# Shaping a helical minibinder for an anti-sigma factor antagonist

The target is an anti-sigma factor antagonist from the FCB group of bacteria: MNFEILKPDKNTIIFKLREKKLDATLSPELKAEFLALCQSNVKRLIIDLSQVEYCDSSGLSSLLFCERRMRENKGDVTLVGVTDKVLSLMKIARLDPLFKIAPSIDEALDSKTKK

The starting binder has 75 residues: SYFEEFLRAAAGALKAIKNAETPEELDRLEDAYAVAADKDLNVREHYGVGHPRSIIAQKLFLKVSDLFYKKFDSD

Co-folded model of the target and the binder:
């Protein structure tokens, strides 16, 4: 699985998924990475989906897994670069209310309160 | 049929909502929910938005979704 992790501060992780398909071939590894990354000090997870062109039920399950882990730690999840196709699937599944959605990483970071 | 696949997936999700308590069961519930959503889309794509089976599938999926959210919001 191709990905990149950035940690702009101790409470924030940016996870950049470098795959075209978010599906069953990635889901086990992705869940394992999220479990390792979403420690109790992480309050803000930004997931960059800008390269993702396809998502299925396994991909949705991976995003749900991530959101539940973050919510248990009183954090949140922001998705950036979500394509119209993936966003439509999330809306059909009624999963879009669980996530903050921003056009870019910069806007996701800027949307936070100054403090 | 796509509709029968959806009905099985929706039933599986409803059973998981009722029974899930442990972390592993909650993981399976999330899997079952995502599958039901996918099968609802398949019904819509196959029959068309206005078809009676698509309308029934969407209405049932909305009920599944409401119960899913209540499972996690009810603490």
């Amino acid at each position: 699985m191709n990905f990149e992790i950035l940690k702009p501060d101790k409470n924030t992780i940016i996870f950049k998924l470098r795959e075209k398909k978010l599906d069953a071939t990635l889901s086990p590894e992705l869940k394992a990475e999220f479990l390792a990354l979403c420690q109790s000090n992480v309050k803000r997870l930004i997931i960059d989906l800008s390269q993702v062109e396809y998502c299925d039920s396994s991909g949705l399950s991976s995003l749900l897994f991530c959101e539940r882990r973050m919510r248990e730690n009183k954090g949140d999840v922001t998705l950036v670069g979500v394509t119209d196709k993936v966003l439509s699937l999330m809306k059909i599944a009624r999963l879009d209310p669980l996530f903050k959605i921003a056009p870019s990483i910069d806007e996701a970071l800027d949307s936070k309160t100054k403090k | 049929s796509y509709f029968e696949e959806f009905l099985r997936a929706a039933a599986g999700a409803l059973k998981a909502i009722k029974n899930a308590e442990t972390p592993e069961e909650l993981d399976r519930l999330e899997d079952a929910y995502a599958v039901a959503a996918d099968k609802d889309l398949n019904v819509r794509e196959h029959y068309g938005v206005g078809h009676p089976r698509s309308i029934i599938a969407q209405k049932l999926f909305l009920k599944v979704s409401d119960l899913f959210y209540k499972k996690f919001d009810s603490d």

The site is largely helical. Binder helix 2 runs from target F65 and R68, past S61 and S57, to I92 and A93, while binder helix 3 covers target L64 and L98 and surrounds the loop residue R94. Salt bridges join binder D27 and E30 to target R68, binder D31 to target K31, and binder D66 to target R94.

Every structure and binding effect described here is computed rather than measured. Each mutant is built from and compared with the template, the best design so far.

## The charged contacts and their neighbors

Given E30F and L62A, the first mutant is expected to bind about as well as the template. Binder F30 gives up the salt bridge to target R68 but still lies against it and L64, and adds F65. Binder A62 loses the packing and backbone hydrogen bond to target R94, whose bridge to binder D66 also disappears. The new aromatic contact may offset these losses. Neither edit is kept.

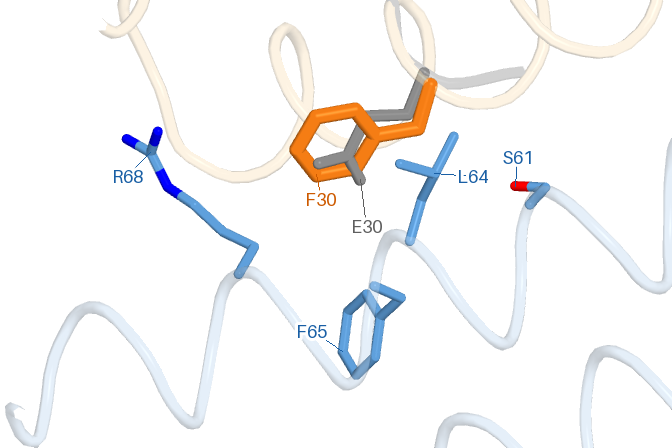
E30F beside target S61, L64, F65 and R68, with the old side chain gray, the new one orange and the target residues blue. In every panel, a dashed line is a polar contact in that particular model; the text counts only contacts that most of the models share.

Following E30D and A34N, the complex is predicted to be less stable. Aspartate shortens the acid that reaches target R68, while asparagine enlarges a residue sitting against target S57 and S61. Either could spoil the fit, but the mutant has no reliable bound structure to show how.

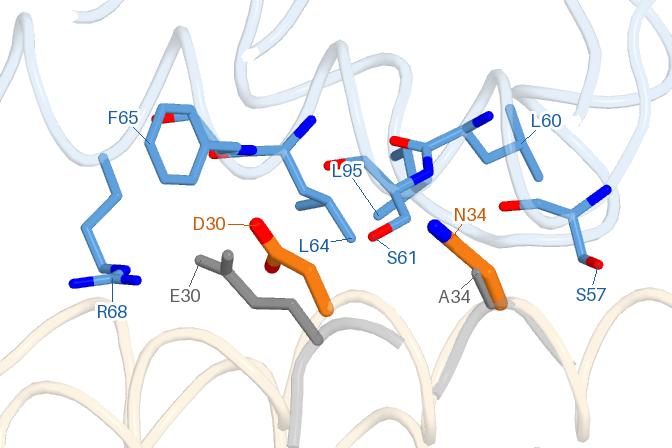
E30D and A34N, overlaid on the template's pose, with target S57, L60, S61, L64, F65, R68 and L95.

With L41K and L62K in the binder, the computed verdict is weaker binding. The template's leucines rest on target I92 and R94, so the lysines would put positive charge beside a hydrocarbon side chain and an arginine. The mutant's placement is uncertain, however, and neither edit can be blamed individually.

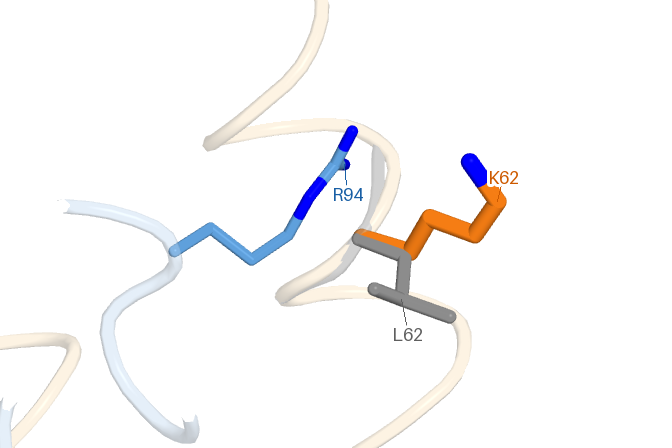
L62K, overlaid on the template's pose, with target R94.

Given D31A and S65M, the mutant is expected to fall short of the template. Alanine cannot reproduce binder D31's salt bridge to target K31 or its hydrogen bond to target S61. Methionine replaces a small residue that hydrogen-bonds to target R94. Lost polar pairing is a plausible cause, though no dependable model of the complex confirms it.

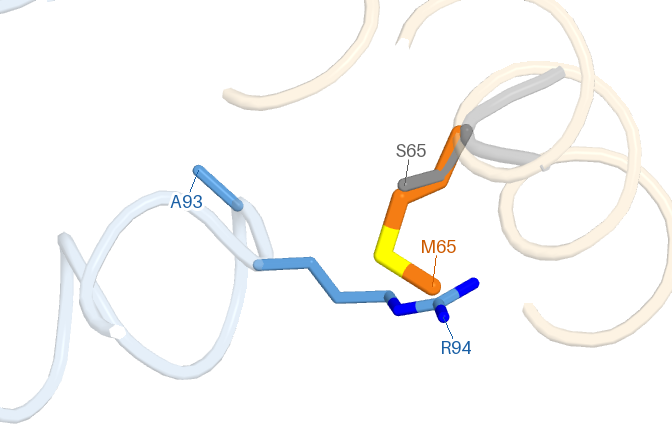
S65M, overlaid on the template's pose, with target A93 and R94.

Following D27Y and E30W, the modelled complex is less stable. Both acids that pair with target R68 become bulky aromatics, and the binder's position is no longer well defined. Since the E30F mutant tolerates the loss of one acid, the cost may come from losing both, from losing D27 in particular, or from crowding.

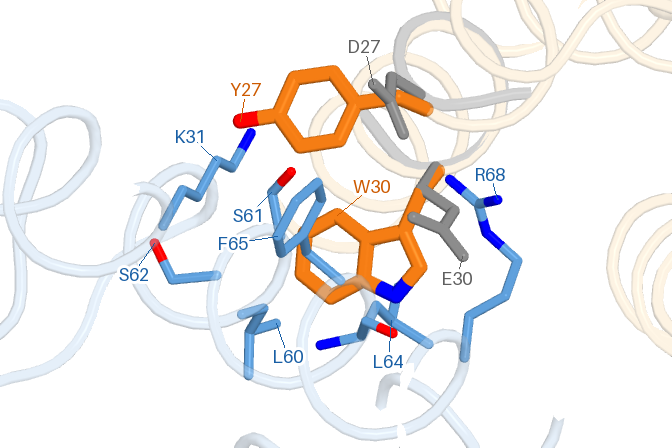
D27Y and E30W, overlaid on the template's pose, with target K31, L60, S61, S62, L64, F65 and R68.

## Around target L64, R68 and R71

For L41I and F72W, the computed verdict is that binding holds about steady. Binder I41 meets target I92 as the leucine does. Binder W72 extends the phenylalanine's contact with target R68 to R71 and L98. Meanwhile binder L26 settles against target R68, but binder F68 leaves target L64. The larger ring seems to redistribute packing without net benefit, and the starting design remains the template.

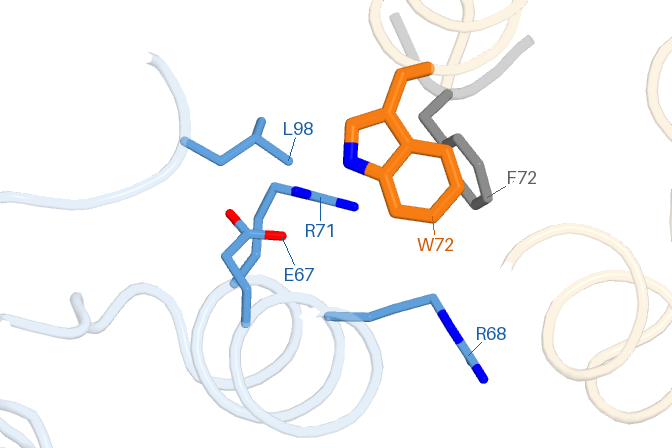
F72W with target E67, R68, R71 and L98.

Given L26F and D73L, the mutant is expected to surpass the template by a wide margin. Binder L26 and D73 only graze target R68 and R71, respectively, whereas F26 and L73 lie against them. Binder F72 also gains target L64 and L98, and binder E30 shifts its packing from target R68 to F65.

Arginine has a hydrocarbon stem and a flat guanidinium group, both of which can accept nonpolar neighbors. Covering these surfaces while retaining the binder's acids at 27 and 30 probably explains the gain, although the two edits cannot be separated. Both enter the template.

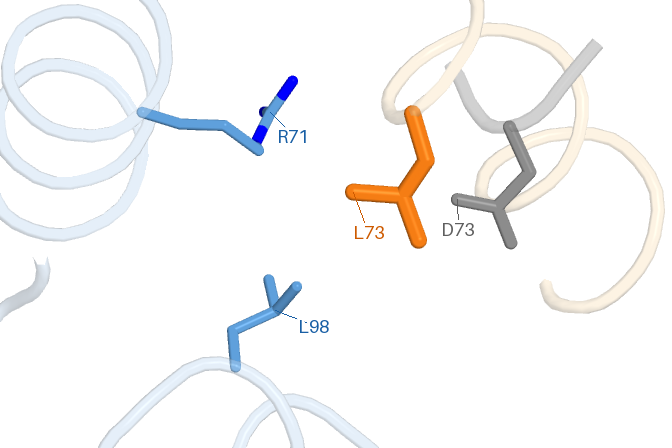
D73L with target R71 and L98.

Following F68Y alone, the complex is predicted to be far less stable. Binder F68 rests on target L64, and tyrosine adds only a hydroxyl. No trustworthy bound arrangement emerges, but a reasonable inference is that this nonpolar spot offers the hydroxyl neither room nor a hydrogen-bond partner.

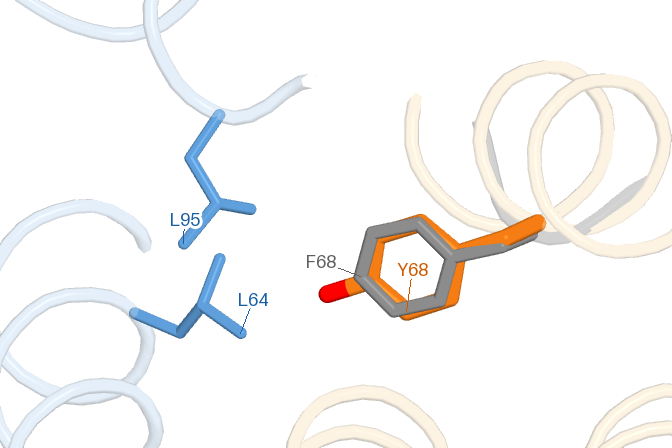
F68Y with target L64 and L95.

## Along helix 2 and across to the R94 loop

With D27L and R44Q, the computed verdict is much weaker binding. Binder D27 touches target F65 and pairs with target R68, while binder R44 only brushes target I92. The mutant cannot be placed with confidence. Both mutants that replace D27 fare poorly, which suggests that its salt bridge matters, though each carries a second edit.

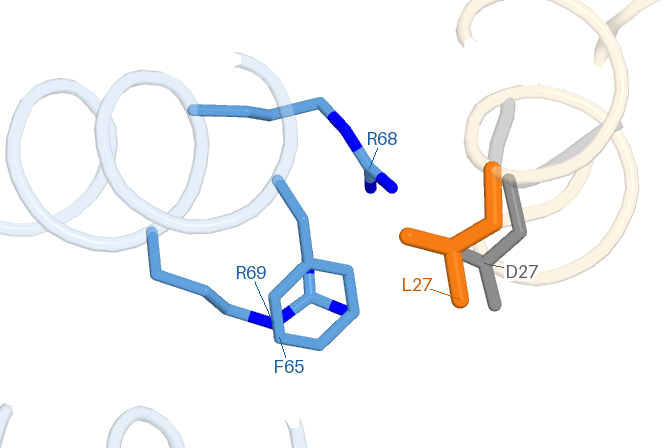
D27L, overlaid on the template's pose, with target F65, R68 and R69.

Given D38Y and R44L, the mutant is expected to fall far short of the template. Binder D38 and R44 make only glancing contact with target S57 and I92 in this template, and the mutant's geometry is unresolved. The contacts do not explain so large a loss.

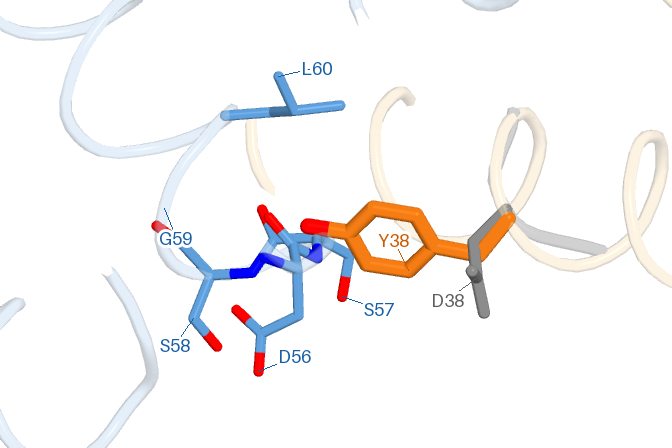
D38Y, overlaid on the template's pose, with target D56, S57, S58, G59 and L60.

Following P23V and Y69F, the modelled complex is less stable. Binder position 23 stays at the fringe, skimming target R68 and now R69. Binder F69 keeps target L98 and lies against R94, but lacks the hydroxyl for tyrosine's hydrogen bond to the R94 backbone. Binder Y33 also loses its packing with target L95. The missing hydrogen bond is a likely cause, although the proline edit may contribute.

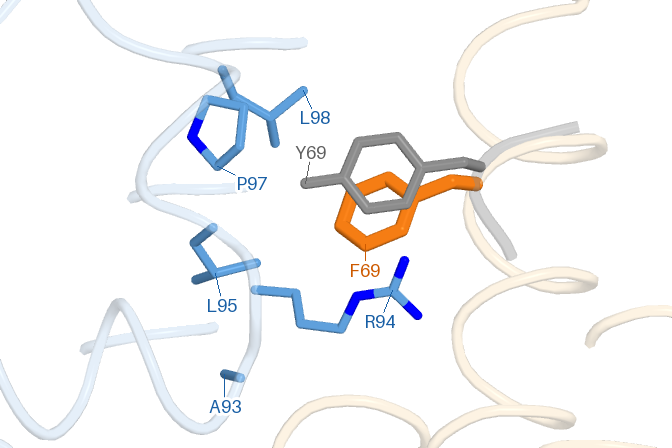
Y69F with target A93, R94, L95, P97 and L98.

## Around target S57, I92 and A93

For D40L and L62K, the computed verdict is improved binding. Binder D40 has no consistent partner, whereas L40 reaches target I92. Binder R44 now lies against I92 as well, and binder D38 against target S57. Binder K62 exchanges leucine's packing on target R94 for a nearby like charge, which should be unfavorable. The gain therefore seems more likely to come from covering I92, but no mutant isolates it. Both edits join the template.

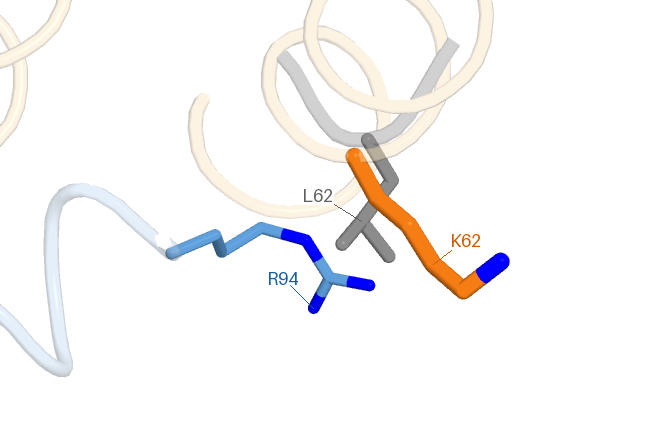
L62K with target R94.

Given A37L and S65D, the mutant is expected to bind far more weakly than the template. Binder L37 reaches beyond target A93 to L89, but binder L40 and R44 lose target I92, and binder A34 loses target S61. Binder D65, despite its complementary charge, scarcely meets target R94 and forfeits serine's hydrogen bond. New contacts from binder Y33, L73 and D75 to target A93, L98 and R71, respectively, do not compensate. The pattern suggests that the edits shift the helices out of their close fit.

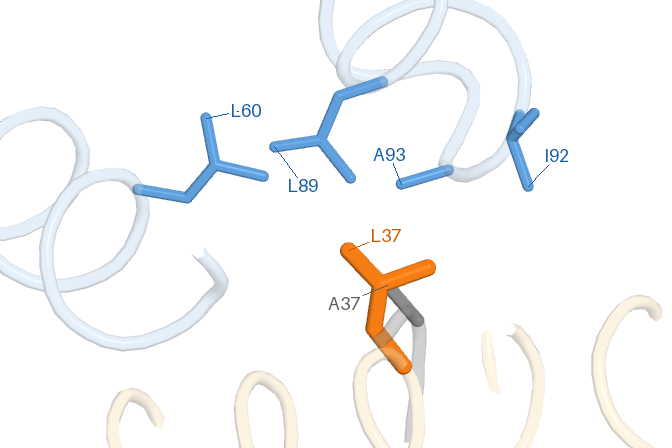
A37L with target L60, L89, I92 and A93.

Following A37W and L40I, the complex is predicted to be far less stable. Where alanine touches only target A93, binder W37 adds target D56, S57, L60, L89 and I92, and hydrogen-bonds to the L89 backbone. Binder L41 gains target L89 and I92, yet binder I40 hardly reaches I92 and binder A34 again loses target S61.

Both enlargements at position 37 accompany the same local losses, so a large side chain may wedge helix 2 away from the target. Neither is tested alone, but both show that more contacts at one residue need not improve the whole interface.

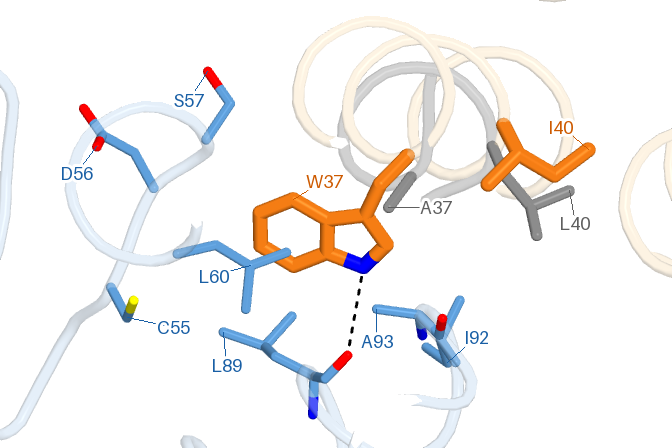
A37W and L40I with target C55, D56, S57, L60, L89, I92 and A93.

With D38L alone, the computed verdict is stronger binding. Binder L38 keeps the contact with target S57 and adds target D56 and L89. Leucine plausibly helps both by covering a nonpolar side chain and by removing a negative charge near target D56. The D38Y mutant also removes that charge, so either shape matters here or its companion R44L is costly. D38L enters the template.

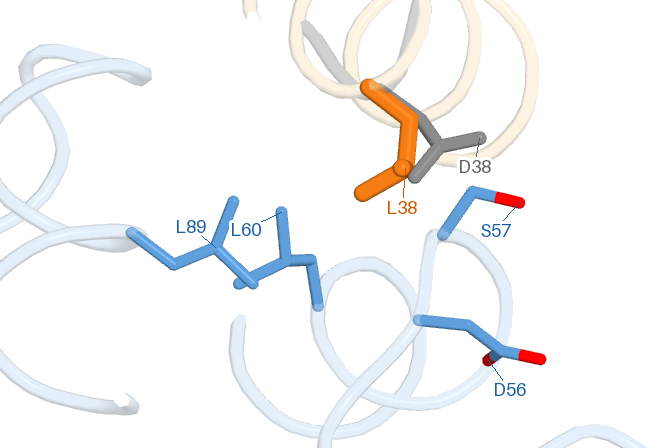
D38L with target D56, S57, L60 and L89.

Given L41K and K62A, the mutant is expected to roughly equal the template in binding. Binder K41 lies along target L89 and I92, which L41 only skims in this template, presumably using its hydrocarbon stem. Binder A62 removes the like charge beside target R94. However, R94 loses its packing with binder S65 and its bridge to binder D66, and binder L38 loses target L89. Gains and losses appear to cancel, and neither edit is kept. Lysine is thus tolerated at either 41 or 62 in these later designs, leaving the earlier double-lysine result without a simple explanation.

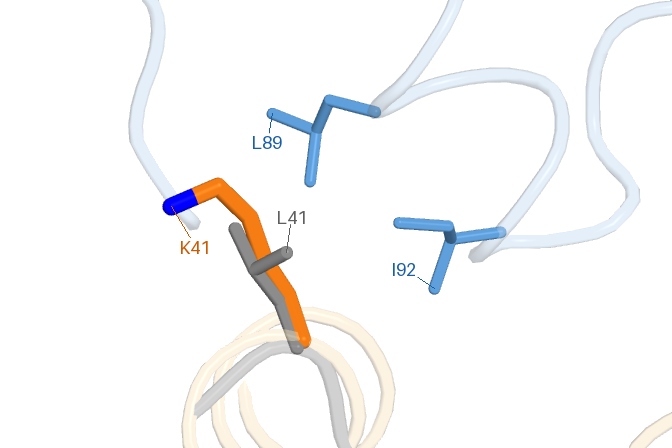
L41K with target L89 and I92.

## The whole interface

The best design carries L26F, D38L, D40L, L62K and L73 in place of D73, and is predicted to bind far better than the start, with a confidently modelled interface.

Its sequence is: SYFEEFLRAAAGALKAIKNAETPEEFDRLEDAYAVAALKLLNVREHYGVGHPRSIIAQKLFKKVSDLFYKKFLSD

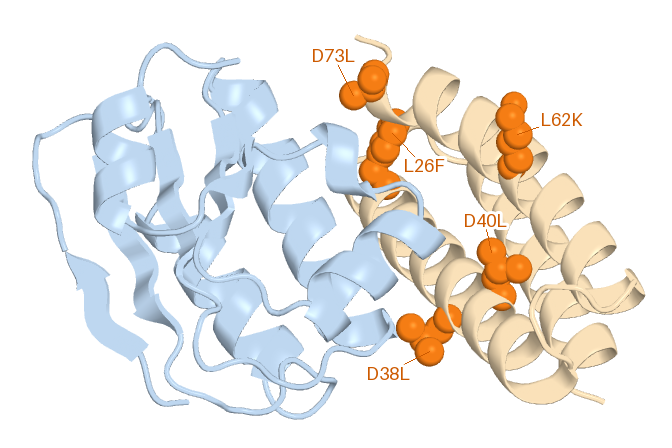
The final complex, with the target pale blue, the binder pale orange and the side chains that differ from the start as orange spheres.

The predictions favor a binder that keeps its specific polar pairings. On helix 2, acids at 27 and 30 engage target R68, with 30 apparently the more replaceable, and D31 meets target K31 and S61. On helix 3, S65 and D66 hold target R94. Binder Y33 and Y69 hydrogen-bond to the target backbone at A93 and R94.

Around these pairings, the predictions favor nonpolar coverage: binder F26 and L73 on target R68 and R71, and binder L38 and L40 on target L89 and I92. All three leucines replace aspartates that form no salt bridge to the target. Binder F61, F68 and F72 supply aromatic packing from helix 3, while positions 41 and 62 accept several side chains, depending on context.

The changes to avoid, on these predictions, are added bulk at binder A34 and A37, a hydroxyl on binder F68, and removal of the polar groups at binder 27, 31, 65 and 69. Only the F68 warning rests on an isolated edit, and the others are inferred from pairs.